Fitting a nanobody to a helix on a DUF6968 protein

A helix that displays an aspartate among hydrophobic side chains poses a mixed chemical problem. A binder has to cover the greasy surface while leaving the charge with water or a polar partner. This site, on a DUF6968 domain-containing protein from Polyangium, includes such a helix along with the neighbouring strands and a short loop.

The target sequence: MSATMHTQELQWLPPEGGPARTITVTISPPEPQGDMYAAVIDIAGFDEPCTKRIYGADAEQAAELANKTVPALLDLRARGGTLTPTD

The starting nanobody (VHH): QVQLVESGGALVQPGGSLRLSCAASGFTIDDYSISWYRQAPGKEREWVAAILPFDGITSYEDSVKGRFTISRDDARNTVYLQMNSLKPEDTAVYYCARADMEGNVLKRYWGQGTQVTVSS

Backbone model:
Amino acid sequence: MSATMHTQELQWLPPEGGPARTITVTISPPEPQGDMYAAVIDIAGFDEPCTKRIYGADAEQAAELANKTVPALLDLRARGGTLTPTD
Amino acid sequence: QVQLVESGGALVQPGGSLRLSCAASGFTIDDYSISWYRQAPGKEREWVAAILPFDGITSYEDSVKGRFTISRDDARNTVYLQMNSLKPEDTAVYYCARADMEGNVLKRYWGQGTQVTVSS
């Protein structure tokens, strides 16, 4: 199995109103970093860019923790606004 | 099954303090983002604060910064909201929520809410 970058797009309706914005979430394939593995979460489209490096003891754990962290980062940045899939 | 139960809401005077609890069952609290929201009468539910999984980074809505503190007690599987220097505009039903991705949708699981009233 080759490493695969995971990308998804969402539409954000900010809580203060205004036009919907496209949010892009990218999770890199986990790669060795020191004695651990790291996956990088990139979230674009909010007012500020969001990049978070997630560490795990192996590639599977780094990916699992990254997937679990994405909803938290989205919730934090959405500030109560609505996030839905882009069609 | 995922369940969140808020408690600790009360009537307090302006300037007072109150601590809300959000007890979780069906999942381990430190594996997920937990947020507090509030809804005043006739208004939409608004985000107040969040705590991230694992490293416990916190964030706050501007009007509560410096007055409210979100924290997590992993042993009790509970998230808290410490509210100090309460103002009448803090009057609302307070909800805690867990955020998940289900497919490509951010979904929030809500508790039932606890009433906070700040009045002389």

Numbering runs sequentially along each chain and follows no antibody scheme. All structures and outcomes here were computed, and none has been checked by experiment.

In the starting model, the target's D75 was met by binder residues S35, Y37 and R108. The binder's CDR2 loop lay against the helix, while CDR3 reached across to the strands. Each round mutated the parent sequence, meaning the best design up to that point.

Round 1 introduced N104W in CDR3, and the complex was predicted to be far more stable. The asparagine had hydrogen-bonded to target Q8 and rested against P85. Tryptophan kept both interactions and spread over the target's L10, V25 and V70, suggesting that its broad ring filled a hydrophobic patch beyond asparagine's reach. The mutation was carried forward.

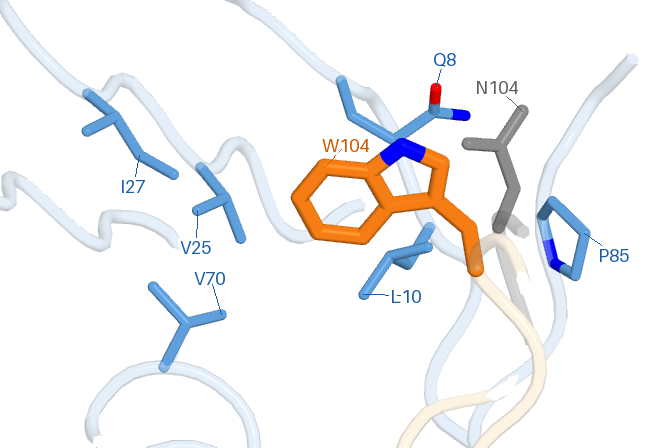
N104W beside target Q8, L10, V25, V70 and P85, with the old side chain in gray, the new one in orange and target residues in blue. Throughout, dashed lines are the polar contacts of just the one model drawn; a bond that most other predictions lack is treated as absent in the text.

In round 2, predicted binding under M101L was improved. Both versions of this CDR3 residue touched target P71 and L74, and elsewhere binder D31 gained a contact with target K68. Leucine is less flexible than methionine and may have covered the same surface at a lower entropic cost. It joined the parent sequence.

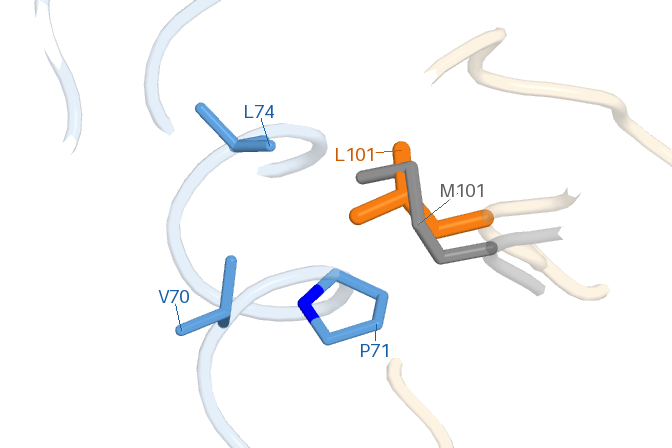
M101L beside target V70, P71 and L74.

Round 3 paired S33T in CDR1 with A99G in CDR3, and for modelled binding the pair was beneficial. Serine had hydrogen-bonded to target D75, whereas threonine bonded to the backbone of target A72 and also reached L76. Glycine replaced alanine's packing against target D75 with a backbone hydrogen bond. Binder S35 lost its bond to that aspartate, and binder F54 lost contact with target L65. The gain could not be divided between the two mutations, and both were kept.

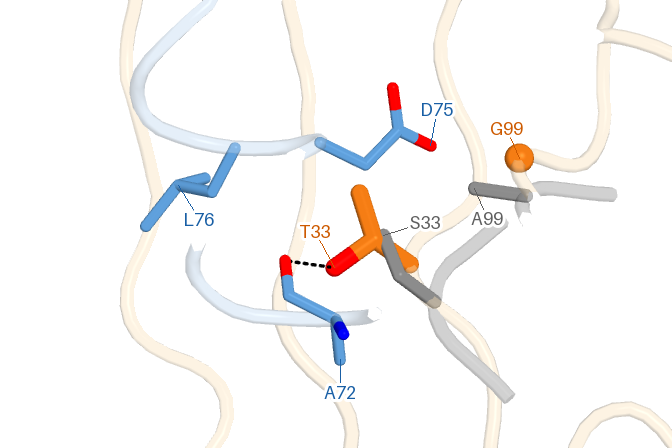
S33T and A99G beside target A72, D75 and L76.

W104I, applied in round 4, yielded a far looser predicted binder. Tryptophan had spanned the target's strands and helix, from Q8 and V25 to L74, but the isoleucine variant could not be placed reliably on the target. Hydrophobicity alone was apparently insufficient without the ring's size and shape. W104 stayed.

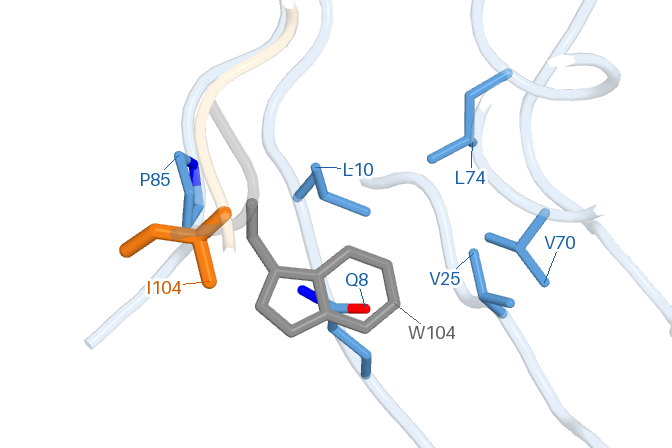
W104I with target Q8, L10, V25, V70, L74 and P85.

Under I51V in round 5, computed binding was essentially unaffected. This CDR2 position only grazed target L76 with either side chain, so removing one carbon probably mattered little to the interface. The parent sequence was retained.

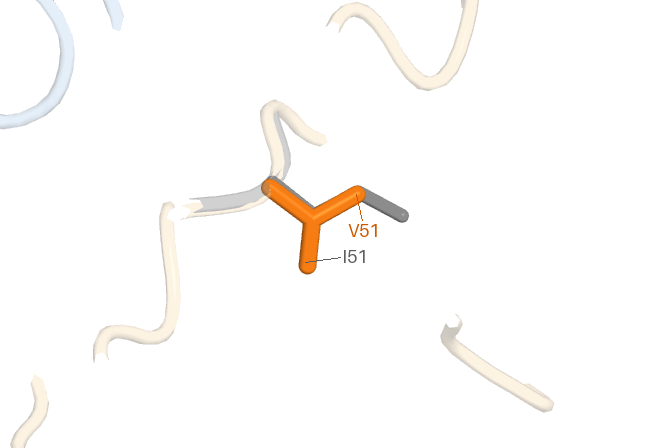
I51V, with no target residue near enough to be drawn.

With S35I in CDR1 and R108S in CDR3, the round 6 complex was expected to be far less stable. Binder S35 had only brushed target D75, but R108 had formed a salt bridge with it and hydrogen bonds to the target backbone at G80 and G81. No dependable binding geometry emerged for the variant. Losing the arginine's network was a plausible cause, though crowding by isoleucine could have contributed. Both mutations were dropped.

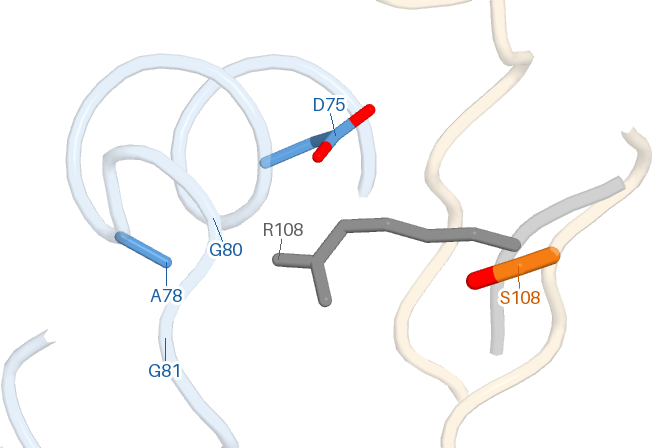
R108S laid onto the parent's pose, near target D75, A78, G80 and G81.

In round 7, predicted binding under D55S and V105I was impaired. In CDR2, serine gave up the aspartate's salt bridge to target K52. In CDR3, isoleucine kept valine's contact with target P85 but lost T84, and binder S59 also left target L76. The missing charge pair may have mattered, but this round did not isolate it. Neither mutation was kept.

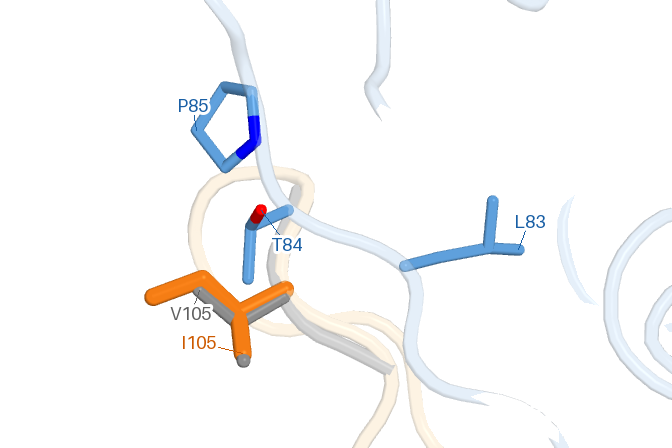
V105I beside target L83, T84 and P85.

Round 8 tried T33A, which was very harmful to modelled binding. Alanine still touched target A72 but lost the hydrogen bond to its backbone and the contacts with D75 and L76. Binder V105 also slipped off target T84. A lone methyl group seemed too small to span this part of the helix, and threonine stayed.

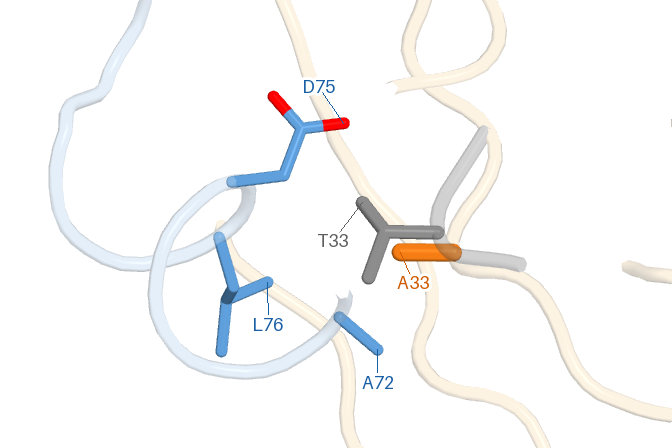
T33A beside target A72, D75 and L76.

V105Q, applied in round 9, yielded a binder predicted to be about equivalent to the parent sequence. Valine had lain against target T84 and P85, while glutamine touched only T84. Tolerance of a polar replacement suggested a partly exposed position at the rim of the interface. The mutation was not adopted.

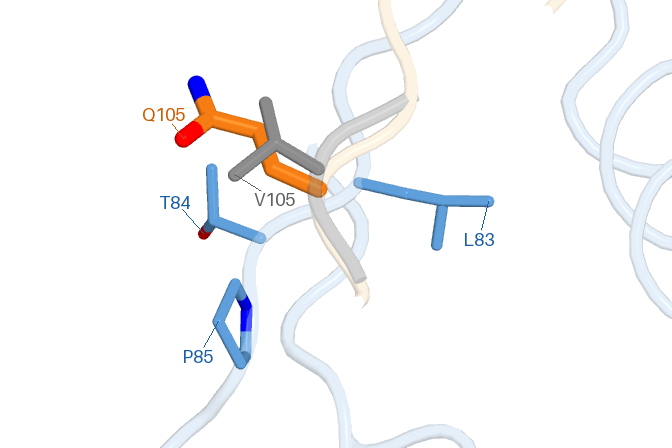
V105Q beside target L83, T84 and P85.

Under A50E and F54N, both in CDR2, computed binding in round 10 was far worse. Alanine had sat at the edge of contact with target L76, and phenylalanine had leaned on target T69. The variant had no trustworthy placement, so the cause remained open: a charge introduced near a leucine, the loss of an aromatic contact, or both. The pair was discarded.

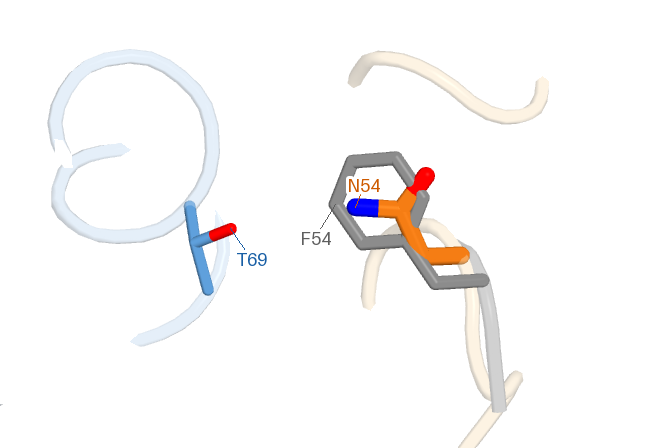
F54N laid onto the parent's pose, near target T69.

Once the binder acquired S35R in round 11, the complex was predicted to be far less stable. Serine had made only marginal contact with target D75. An arginine near that acid might look attractive, but the model found no convincing arrangement of the complex, perhaps because the long side chain lacked room. Serine remained.

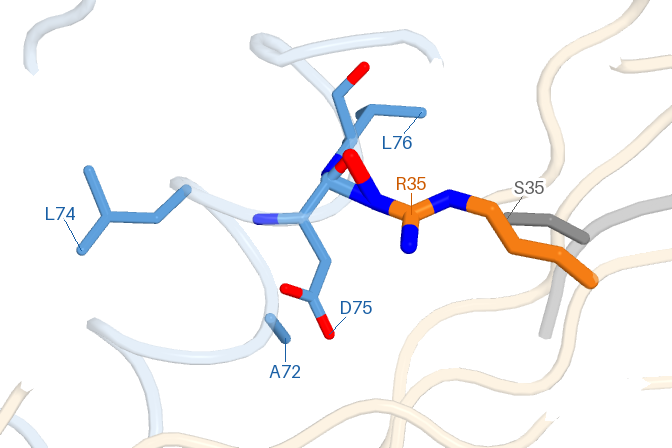
S35R with target A72, L74, D75 and L76.

In round 12, modelled binding under T33S and F54A was severely impaired. Serine hydrogen-bonded to target D75 in place of A72 and no longer reached L76, while alanine lost the phenylalanine's contact with target T69. Binder W104 picked up a contact with target H6. Both mutations removed carbon from against the helix, so either could have been responsible, and neither was kept.

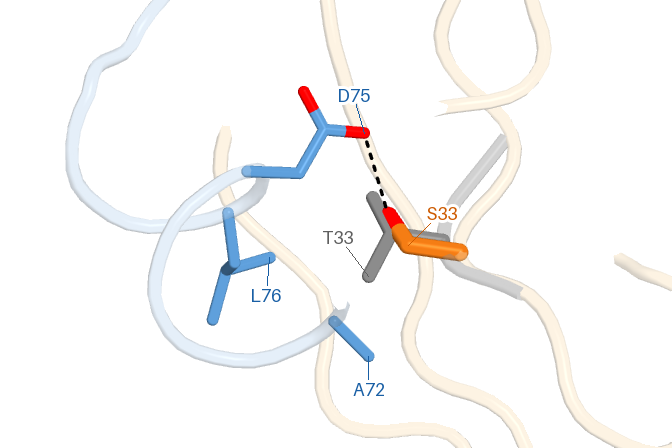
T33S beside target A72, D75 and L76.

Round 13 tested D55Q, which was harmful to predicted binding. The salt bridge to target K52 disappeared, and glutamine found no lasting partner. As with serine in round 7, a neutral polar group apparently could not replace the negative charge. The aspartate stayed.

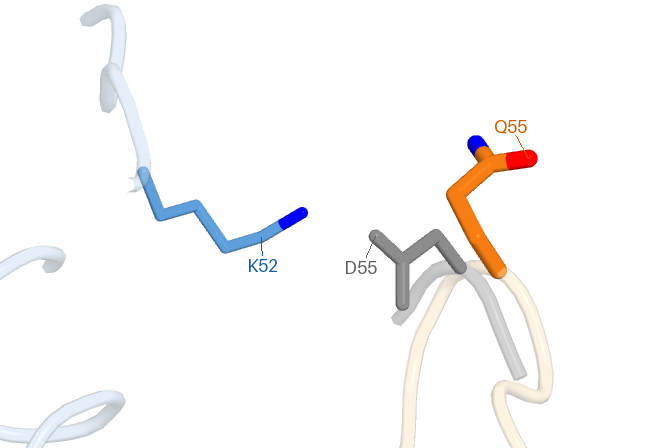
D55Q near target K52.

L101D, applied in round 14, yielded a much looser binder in the prediction. Leucine had covered target P71 and L74, and the aspartate variant could not be positioned with any certainty. Pressing a carboxylate against those nonpolar residues would probably strip away its water without supplying a partner. The mutation was rejected.

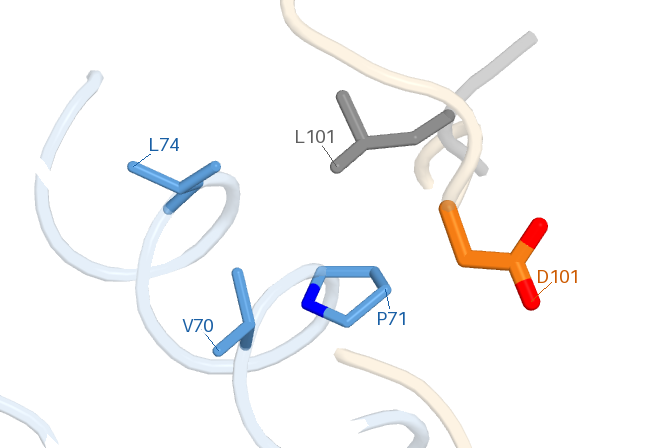
L101D laid onto the parent's pose, near target V70, P71 and L74.

Under L101F in round 15, computed binding was about the same. Phenylalanine kept the contacts with target P71 and L74 and added L83, but binder W104 lost touch with target V25. The gain and loss may have cancelled out, and leucine was retained.

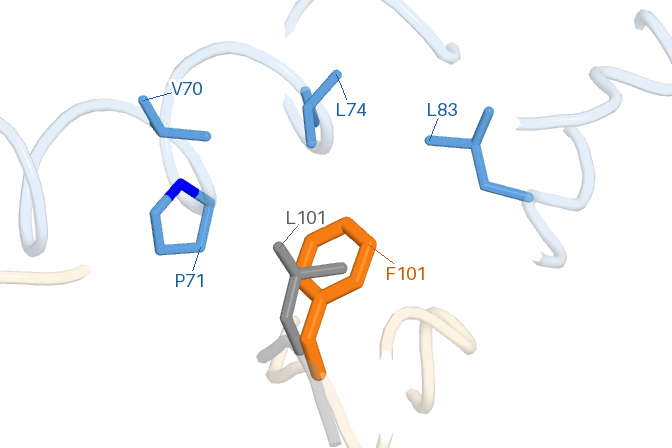
L101F beside target V70, P71, L74 and L83.

With T33V and the CDR3 mutation R98S, the round 16 complex was expected to be less stable. Valine touched target A72 and D75 but lacked threonine's hydrogen bond and its contact with target L76. Binder position 98 only skimmed target D75 before and after, although removing a positive charge near that acid could also have had a cost. Neither mutation went forward.

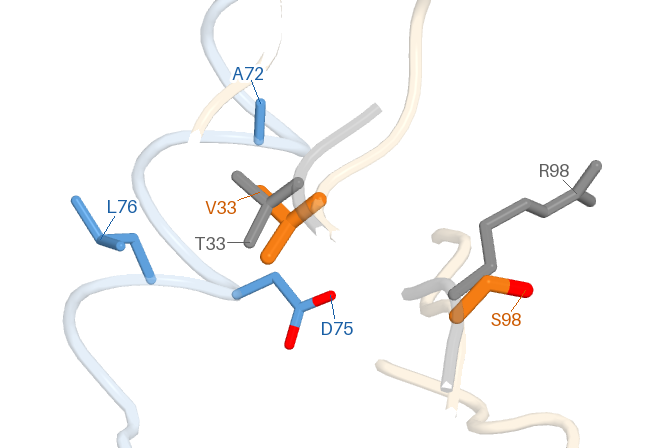
T33V and R98S with target A72, D75 and L76.

In round 17, predicted binding under T33I was roughly preserved. Isoleucine lost the hydrogen bond yet still touched target A72, D75 and L76. Elsewhere, binder F54 gained target K68, while binder W47, L52 and G99 lost interactions with target G80, L73 and D75, respectively. Threonine and isoleucine both reached target L76, whereas serine, alanine and valine did not, so that packing may have mattered more than the hydroxyl. The parent sequence stood.

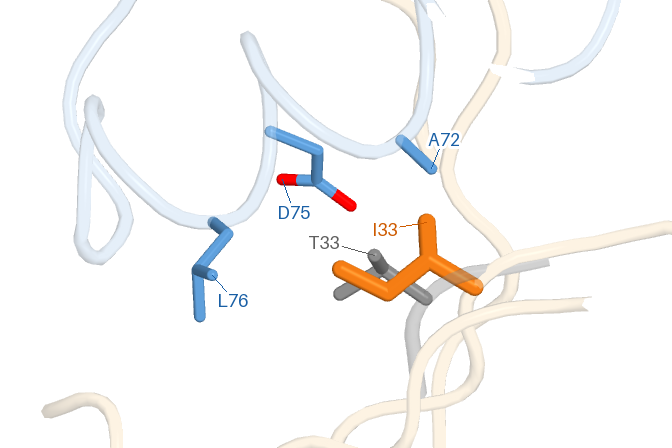
T33I beside target A72, D75 and L76.

Round 18 brought I57Y in CDR2, which was of little consequence for modelled binding. Isoleucine had hovered at the fringe of target K52 and L76, and tyrosine settled against L76. The contacts did not explain why this brought no clear gain, and the mutation was not kept.

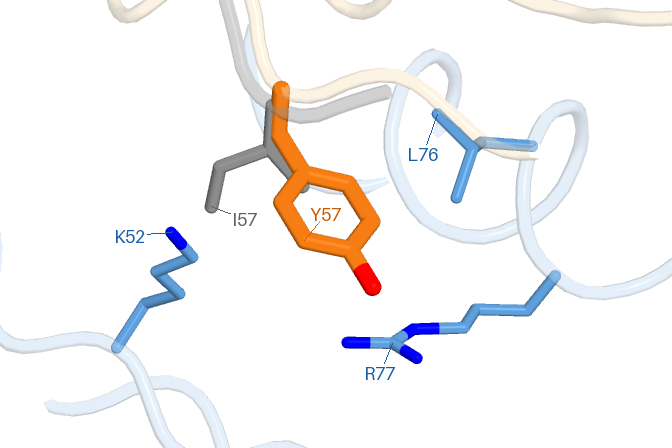
I57Y near target K52, L76 and R77.

The best design overall was the one from round 3, carrying S33T, A99G, M101L and N104W. It was predicted to bind far better than the starting nanobody, with a confidently modelled interface.

Its sequence: QVQLVESGGALVQPGGSLRLSCAASGFTIDDYTISWYRQAPGKEREWVAAILPFDGITSYEDSVKGRFTISRDDARNTVYLQMNSLKPEDTAVYYCARGDLEGWVLKRYWGQGTQVTVSS

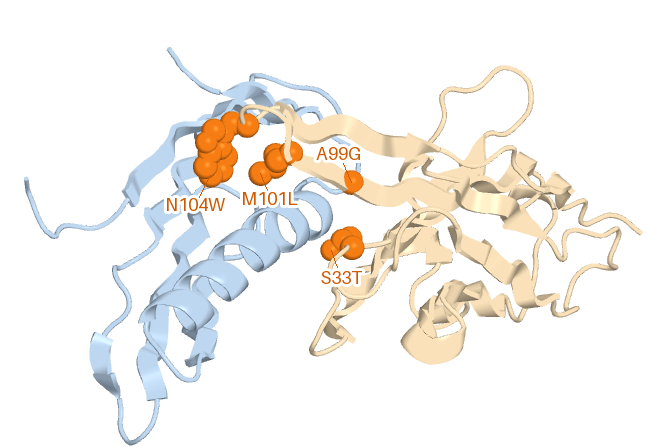
The final complex, with the target in pale blue, the binder in pale orange and the side chains that differ from the start as orange spheres.

The predictions favored a binder that covered the target's hydrophobic surface and gave its charges partners. In CDR3, that meant tryptophan at 104, over target L10, V25, V70 and P85, and a nonpolar residue at 101, preferably leucine or phenylalanine, against target P71 and L74. Binder position 33 did best with threonine or isoleucine, spanning target A72 to L76. The favored designs also kept binder D55 opposite target K52, R108 opposite target D75 and F54 against the helix, although the last two were only ever changed alongside another mutation.

Binder positions 51, 57 and 105 each tolerated a substitution without clear benefit. The predictions argued against shrinking the side chain at 104 or 33, placing an acid at 101, neutralizing 55, or putting a bulky residue at 35.